The binder covers a broad surface of the ribonuclease P protein component from Actinomycetaceae, comprising the exposed edge of a β-strand and neighboring helices rich in arginine and lysine. In the starting design, a 90-residue minibinder, one strand pairs with that edge, while the second, third and fourth helices gather around a helix near the target's C-terminus. All structures and binding changes come from a model's prediction of each variant's interface, not from measurement.

Target sequence: MLRAENRLTRQEGFATTLRKGSKSGNNVLVVSVLPVSDDRPTRAGIIVGKRQVPRSSARNRIKRRLRPLVQSRLSPLPRGSTVVVRALGGADNVSSEELGRNLDRLLALALKKSRRPRAVEAPVNHE

Starting binder sequence: QEEEEEEGEYEIDPFEVEGGPYKSSLERVEYKIAKNVLLSEGIEANNPEEMEKLIAEFFELFDKVDTDEELEKFLEEFKKKRKEEEEEDQ

Predicted structure:
Amino acid sequence: MLRAENRLTRQEGFATTLRKGSKSGNNVLVVSVLPVSDDRPTRAGIIVGKRQVPRSSARNRIKRRLRPLVQSRLSPLPRGSTVVVRALGGADNVSSEELGRNLDRLLALALKKSRRPRAVEAPVNHE
Amino acid sequence: QEEEEEEGEYEIDPFEVEGGPYKSSLERVEYKIAKNVLLSEGIEANNPEEMEKLIAEFFELFDKVDTDEELEKFLEEFKKKRKEEEEEDQ
């Protein structure tokens, strides 16, 4: 359905990744990764909270800096994966190189968690 | 807080990025991710064999790391070890 496909798919993609994905974060970024074994291209989204970053110019600047960093780091991920990167208030206070270091570390941690489920069951229902 | 449905109140920049032509096994994905982490920290190799050794050492320690704070401490120790080895080779 064209009308809802972009919005519902984006909302469902973000919500699904945030709920079911493996998550890793610090005071700069939170990264959620949901590896999916299908042939769709890897998809990513960037979230910048208005509460954490009230000025729109700062939110736009953060997104502009994050987008190329995220794009260049998705090719190693399995095809069909989805990634959500949430920028926190500290993201505008660090260099793009530091953002990249944060992203690399958090991606590694999130992917490790997604690859090594517990031997008994996947712990997706923990609270 | 309704954090499970963070729609509408956040500026979301959804975009699609081609995963590339590679069909990566999970092991090769972890290899490439580890390489990115090392390069981001300025940890370089003189040749591919050295890079593979660095990545193998990274994985041995990374298996025990669960948080970003632990990972940052591990990477600082990793860099210290390399600087000491470089001084011995001079």
């Amino acid at each position: 359905m064209l009308r809802a496909e972009n919005r519902l798919t984006r909302q469902e993609g973000f919500a699904t990744t945030l709920r079911k994905g493996s998550k890793s974060g610090n005071n700069v970024l939170v990264v959620s990764v949901l590896p999916v074994s299908d042939d769709r291209p890897t998809r990513a989204g960037i979230i910048v909270g208005k509460r954490q970053v009230p000025r729109s110019s700062a939110r736009n600047r953060i997104k502009r800096r994050l987008r190329p960093l995220v794009q260049s780091r998705l090719s190693p991920l399995p095809r069909g994966s989805t990634v959500v990167v949430r920028a926190l208030g500290g993201a505008d206070n660090v260099s793009s190189e530091e953002l990249g270091r944060n992203l690399d570390r958090l991606l590694a941690l999130a992917l490790k968690k997604s690859r090594r489920p517990r031997a008994v069951e996947a712990p997706v229902n923990h609270e | 807080q309704e954090e499970e449905e963070e729609e509408g109140e956040y500026e979301i920049d959804p975009f699609e990025v081609e995963g590339g032509p590679y069909k990566s096994s999970l092991e090769r994905v972890e290899y490439k991710i580890a390489k990115n982490v090392l390069l981001s920290e300025g940890i370089e190799a003189n040749n591919p064999e050295e890079m593979e050794k660095l990545i193998a050492e990274f994985f041995e320690l990374f298996d025990k790391v669960d948080t970003d704070e632990e990972l940052e401490k591990f990477l600082e120790e990793f860099k210290k070890k390399r600087k000491e080895e470089e001084e011995e080779d001079q």

Each mutant is made from the incumbent, the best binder design so far, and compared with it.

Glu27Asp, in the second helix, leaves predicted binding about the same. Neither side chain makes a lasting contact with the target, and although the mutant adopts a different pose, the starting design remains the incumbent.

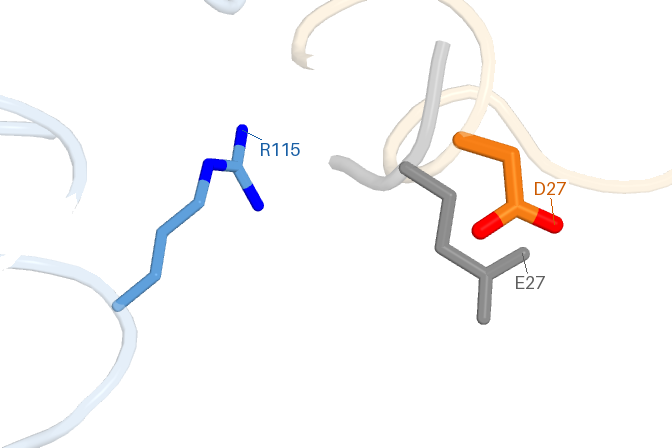
Glu27Asp is shown with target Arg115, with the old side chain gray, the new one orange and the target blue. Only one of the repeated predictions is pictured each time, with dashes for its possible hydrogen bonds; the text goes by what most predictions agree on, which may be fewer bonds.

Asp68Thr, in the fourth helix, is computed to be strongly unfavorable. Asp68 hydrogen-bonds to target Asn26, rests against that residue and target Leu106, and forms a salt bridge with target Arg105. The mutant cannot be placed reliably on the target, so its contacts are unknown. Neutral, branched threonine probably cannot replace a carboxylate that serves both polar partners.

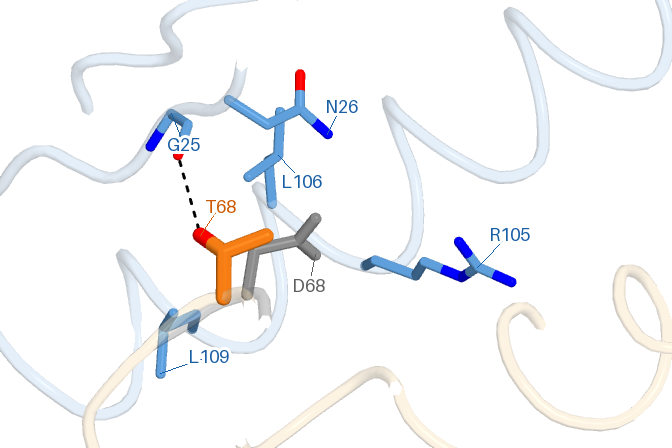
Asp68Thr is shown with target Asn26, Arg105, Leu106 and Leu109.

Asp13Glu, in the strand, gives a better predicted binder and is carried forward. Glutamate keeps the backbone hydrogen bond with target Ile46 and the salt bridge with target Arg67, but no longer lies against target Lys63. As the pose shifts, binder Ile12 reaches target Gly45 and binder Val17 reaches target Thr42 and Ser75, while contacts with target Gly49 and Arg59 are lost. The extra methylene may let the strand settle differently without breaking the charge pair.

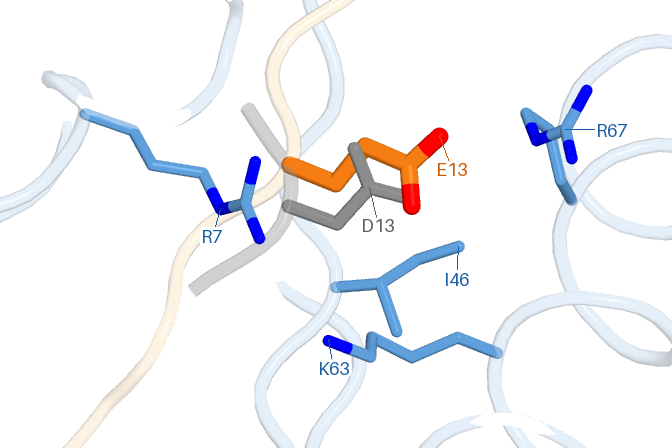
Asp13Glu is shown with target Ile46, Lys63 and Arg67.

Glu6Lys with Tyr22Trp makes a poorer predicted binder. In the incumbent's first helix, Glu6 only grazes target Lys50 and Arg59, and lysine there has no stable partner. In the loop after the strand, tryptophan rests more fully on target Arg79 than tyrosine does. Reversing a charge near basic residues may outweigh that added packing, but neither substitution is tested alone.

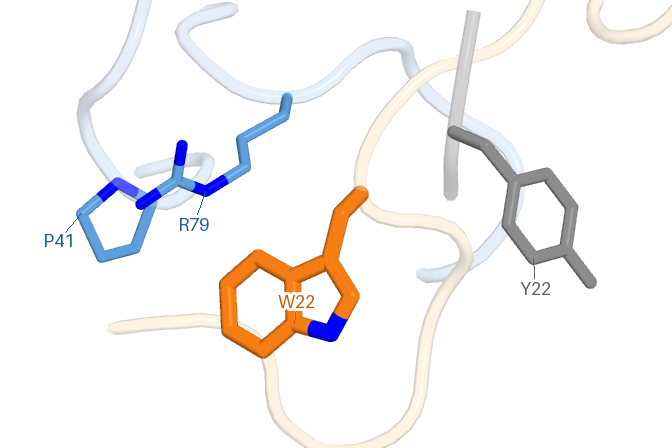
Tyr22Trp is shown with target Pro41 and Arg79.

Leu75Tyr, in the fourth helix, yields a much poorer predicted binder. Both side chains lie against target Arg105, but the pose shifts. Binder Asp68 trades its hydrogen bond to target Asn26 for one to target Ser24, and binder Glu13 loses its backbone bond with target Ile46. The larger ring seems to fit only by displacing other parts of the interface.

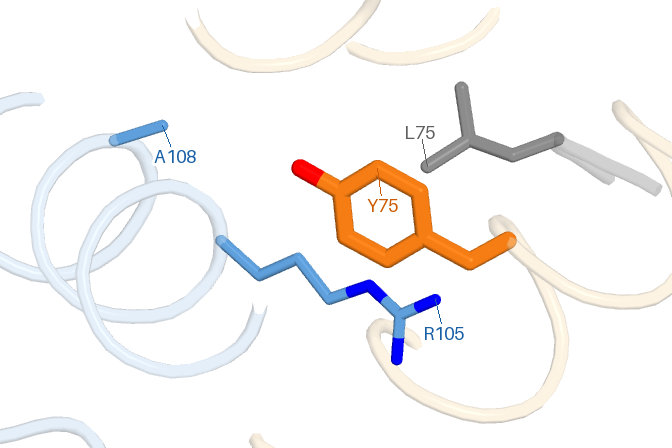
Leu75Tyr is shown with target Arg105 and Ala108.

Asn36Leu and Ser40Thr, both in the second helix, are together computed to be highly unfavorable. Locally, contact increases. Leucine settles on target Arg73 and Asp104, whereas asparagine hardly reaches the target. Threonine keeps serine's contact with target Arg101 and hydrogen bond to target Asp104, and adds a bond to target Arg73. The pose shifts, however, separating binder Ile12 from target Gly45 and Ile47, and binder Phe15 from target Arg67. The helix apparently gains at the strand's expense.

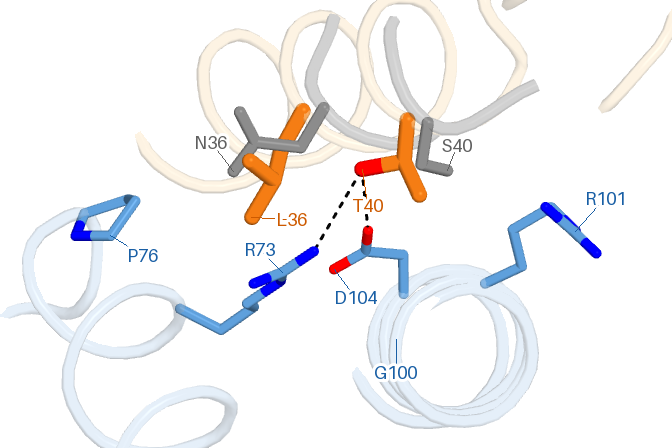
Ser40Thr and Asn36Leu are shown with target Arg73, Pro76, Arg101 and Asp104.

The mutant carrying Glu30Phe and Glu72Tyr is computed to be about neutral. In the second helix, phenylalanine replaces a salt bridge to target Arg115 with packing across target Leu111, Lys112 and Arg115. In the fourth, tyrosine gives up the salt bridge to target Arg105 and scarcely meets it. Either these bridges contribute little, or the new nonpolar contact offsets their loss.

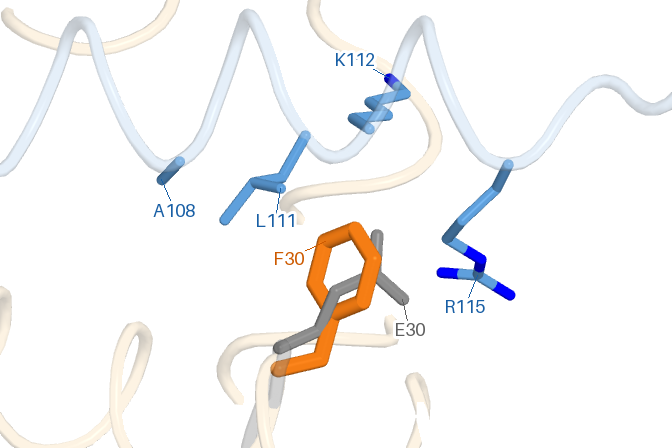
Glu30Phe is shown with target Leu111, Lys112 and Arg115.

Combining Ile12Asp with Ser40Tyr produces a far poorer predicted binder. In the strand, Ile12 covers target Phe14, Gly45 and Ile47, whereas aspartate merely brushes target Gln11. Tyrosine spreads over target Gly100, Arg101 and Asp104, hydrogen-bonding to target Arg73 instead of Asp104. The pose shifts, and binder Glu13 loses both its backbone bond and its salt bridge. A charge facing a nonpolar patch is a plausible cause, though the bulky tyrosine may share the blame.

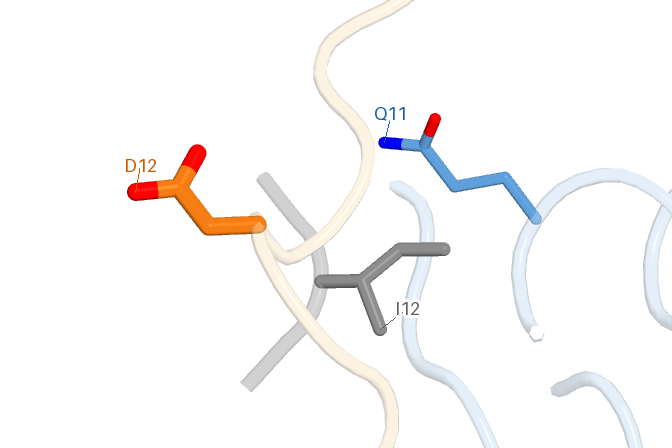
Ile12Asp is shown with target Gln11, with the old binder superimposed on the new pose.

Ile12Tyr paired with Asp68Ser is computed to be very unfavorable. Tyrosine covers the same target patch as isoleucine, and the binder even gains backbone bonds with target Val48 and Lys50. Serine, however, loses aspartate's hydrogen bond to target Asn26 and salt bridge to target Arg105. Given the result for Asp68Thr alone, the missing carboxylate is the likelier cause.

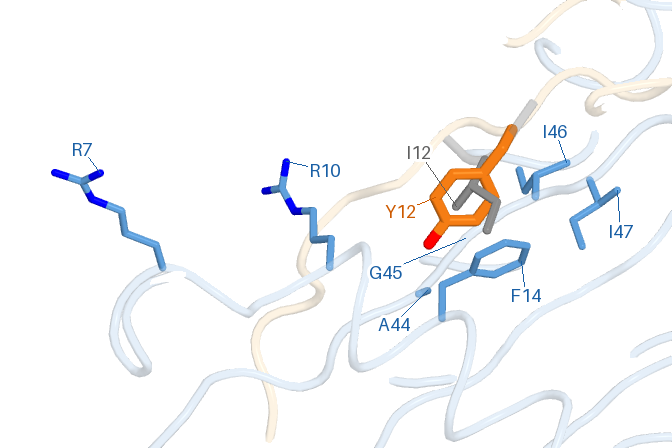
Ile12Tyr is shown with target Phe14, Gly45, Ile46 and Ile47.

With Val37Ala in the second helix, the design is a much poorer predicted binder. Valine lies against target Asp104 and Arg105, while alanine reaches only the former. Elsewhere, binder Val17 leaves target Ser75 and binder Glu30 meets target Leu111. Valine's branches probably fill space between the helices, although these modest contact changes do not fully explain so large an effect.

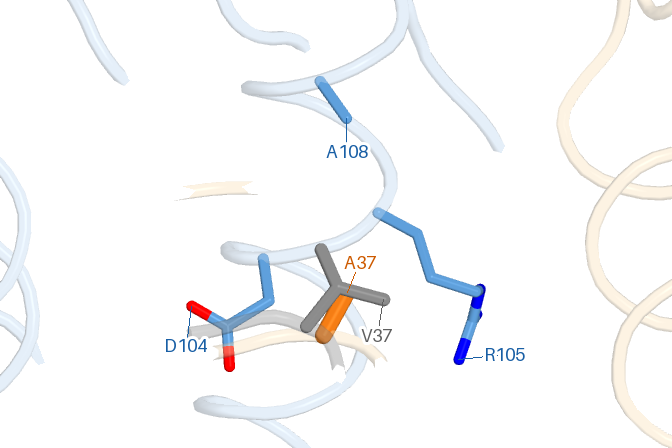
Val37Ala is shown with target Asp104, Arg105 and Ala108.

Tyr10Leu plus Lys64Ser is computed to be unfavorable. In the strand, leucine sits more firmly on target Ile47 than tyrosine does, and in the third helix both lysine and serine only skim target Lys112. Binder Ile12 loses contact with target Gly45, but the neutral Glu30Phe and Glu72Tyr pair shares that loss, so the contacts offer no clear explanation.

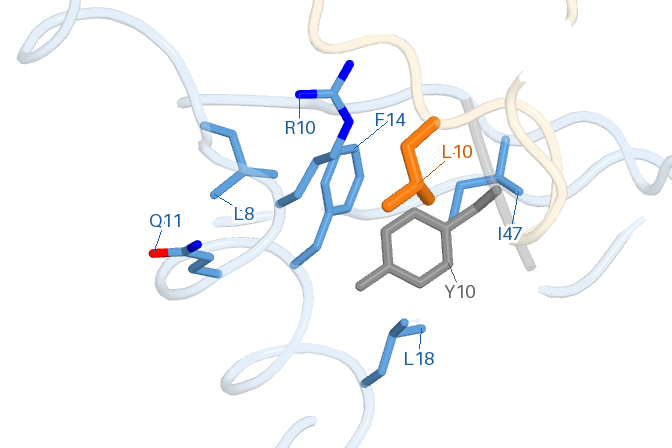
Tyr10Leu is shown with target Leu8, Phe14, Leu18 and Ile47.

The strand substitutions Glu13Ile and Glu16Val together give a poorer predicted binder. Isoleucine lies on target Val70 and Gln71, without glutamate's backbone bond to target Ile46 or salt bridge to target Arg67. Valine abandons target Pro41 for a glancing contact with target Ser75. In the shifted pose, binder Ile12 and Phe15 also lose packing, suggesting that one or both glutamates help keep the strand aligned.

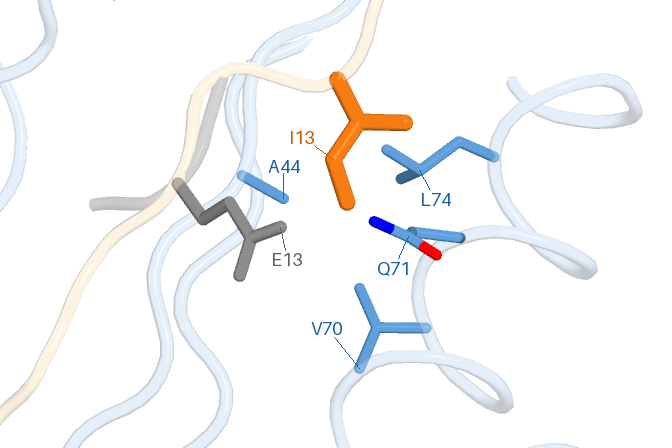
Glu13Ile is shown with target Val70, Gln71 and Leu74, with the old binder superimposed on the new pose.

Ile12Phe with Glu41His is computed to be favorable, and both substitutions join Asp13Glu in the incumbent. Phenylalanine retains isoleucine's contacts with target Phe14, Gly45 and Ile47 and extends to target Leu8, as suits a larger hydrophobic group on a nonpolar patch. In the second helix, histidine exchanges a salt bridge with target Arg105 for a hydrogen bond and lies against both that arginine and target Arg101. Binder Glu9 and Glu11 gain backbone bonds with target Lys50 and Val48, respectively, while binder Phe15, Val37 and Ser40 shed some packing. The same backbone bonds appear in the mutant containing Ile12Tyr, so an aromatic ring here may promote strand pairing, but the benefit cannot be assigned to either substitution alone.

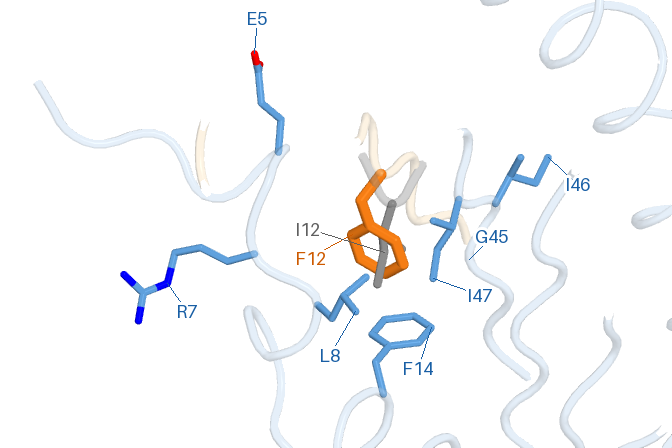
Ile12Phe is shown with target Leu8, Phe14, Gly45 and Ile47.

Gly20Phe, in the loop after the strand, is computed to make little difference. Like glycine, phenylalanine only brushes target Ser75, so the ring apparently finds no surface to cover.

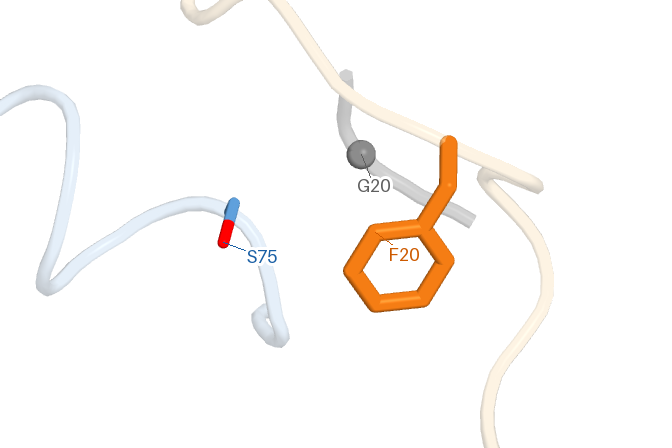
Gly20Phe is shown with target Ser75, with the old binder superimposed on the new pose.

Thr67Ser and Glu87Gly together give neither a better nor a poorer predicted binder. Either residue at loop position 67 makes only marginal contact with target Leu109, and position 87, in the fourth helix, has no persistent partner before or after. Binder Phe12 loses target Leu8 without evident cost.

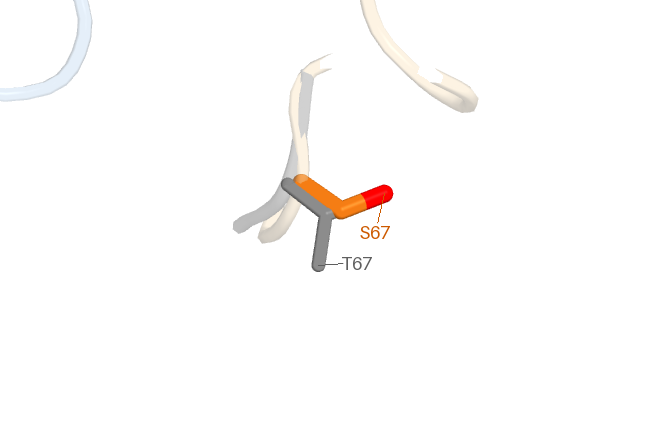
Thr67Ser is shown with no target residue near enough to be drawn.

Predicted binding is essentially unchanged by Gly19Pro. Both residues graze target Ser75, and the loop appears to tolerate proline's rigidity without profiting from it.

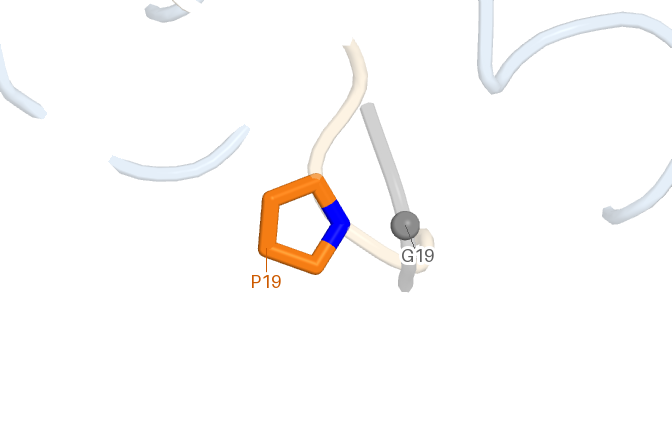
Gly19Pro is shown with no target residue within drawing distance.

Phe15Ile, in the strand, is computed to be roughly neutral and is not retained. Isoleucine preserves the backbone bond with target Ala44 and the packing against target Ala44, Ile46, Arg67 and Val70. It adds target Gln71, while binder Phe12, Pro14 and Glu16 lose some contact. This site seems to accept a branched hydrophobic side chain as readily as a ring.

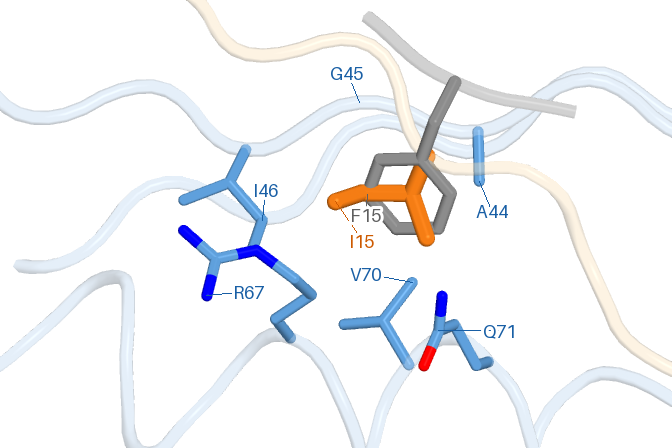
Phe15Ile is shown with target Ala44, Ile46, Arg67, Val70 and Gln71.

Gly20Phe combined with Leu26Phe gives a predicted binder on a par with the incumbent. The loop phenylalanine now skims target Arg79 rather than Ser75. In the second helix, Phe26 keeps leucine's contact with target Arg115 and adds target Pro35. Binder Glu9 also gains a salt bridge with target Lys50, and binder Ser40 meets target Arg101, yet these additions bring no clear computed benefit.

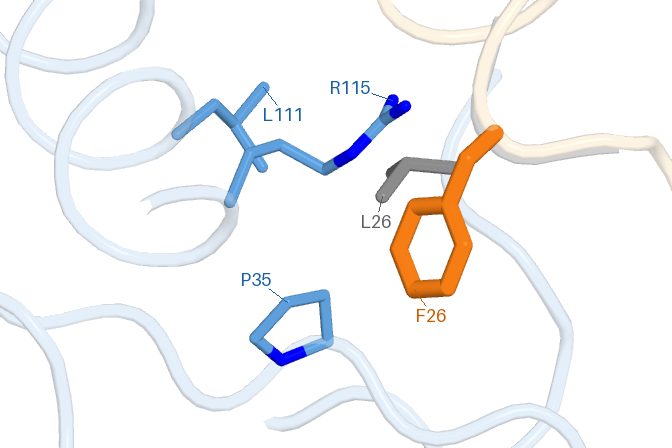
Leu26Phe is shown with target Pro35, Leu111 and Arg115.

The best design overall carries Ile12Phe, Asp13Glu and Glu41His. It is a far better predicted binder than the starting design, and its interface is modelled with confidence.

Final binder sequence: QEEEEEEGEYEFEPFEVEGGPYKSSLERVEYKIAKNVLLSHGIEANNPEEMEKLIAEFFELFDKVDTDEELEKFLEEFKKKRKEEEEEDQ

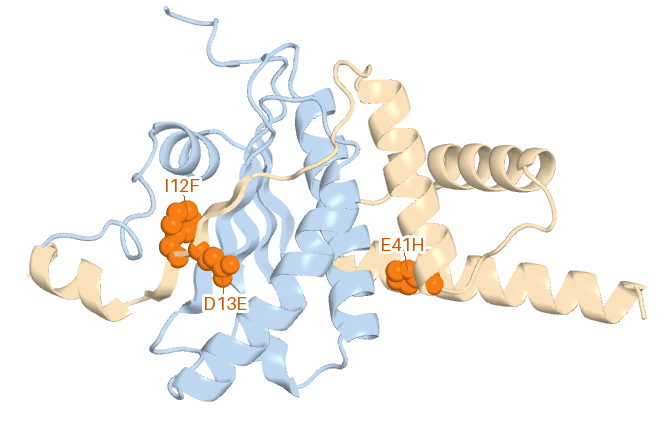
The whole final complex is shown with the target pale blue, the binder pale orange and the side chains that differ from the start as orange spheres.

The predictions favor a binder that holds the target's strand edge and C-terminal helical surface at once. Along the edge, binder positions 9, 11, 13, 15 and 17 supply backbone hydrogen bonds. Position 12 suits a large nonpolar side chain over target Phe14 and Ile47, position 13 favors glutamate over aspartate opposite target Arg67, and position 15 accepts phenylalanine or isoleucine. Around target Arg105, the preferred binder arrangement keeps aspartate at 68, valine at 37 and leucine at 75, with histidine at 41 supported only in combination with Phe12.

The predictions argue against removing the carboxylate at binder position 68, shrinking Val37 to alanine or enlarging Leu75 to tyrosine. Paired substitutions suggest, less firmly, avoiding a charge at 12, hydrophobic replacements at 13 and 16, and larger residues at 40. Added bulk or rigidity in the loop at 19 and 20 offers no computed gain, and extra local contacts appear to be a poor trade whenever they loosen the binder's strand from the target's edge.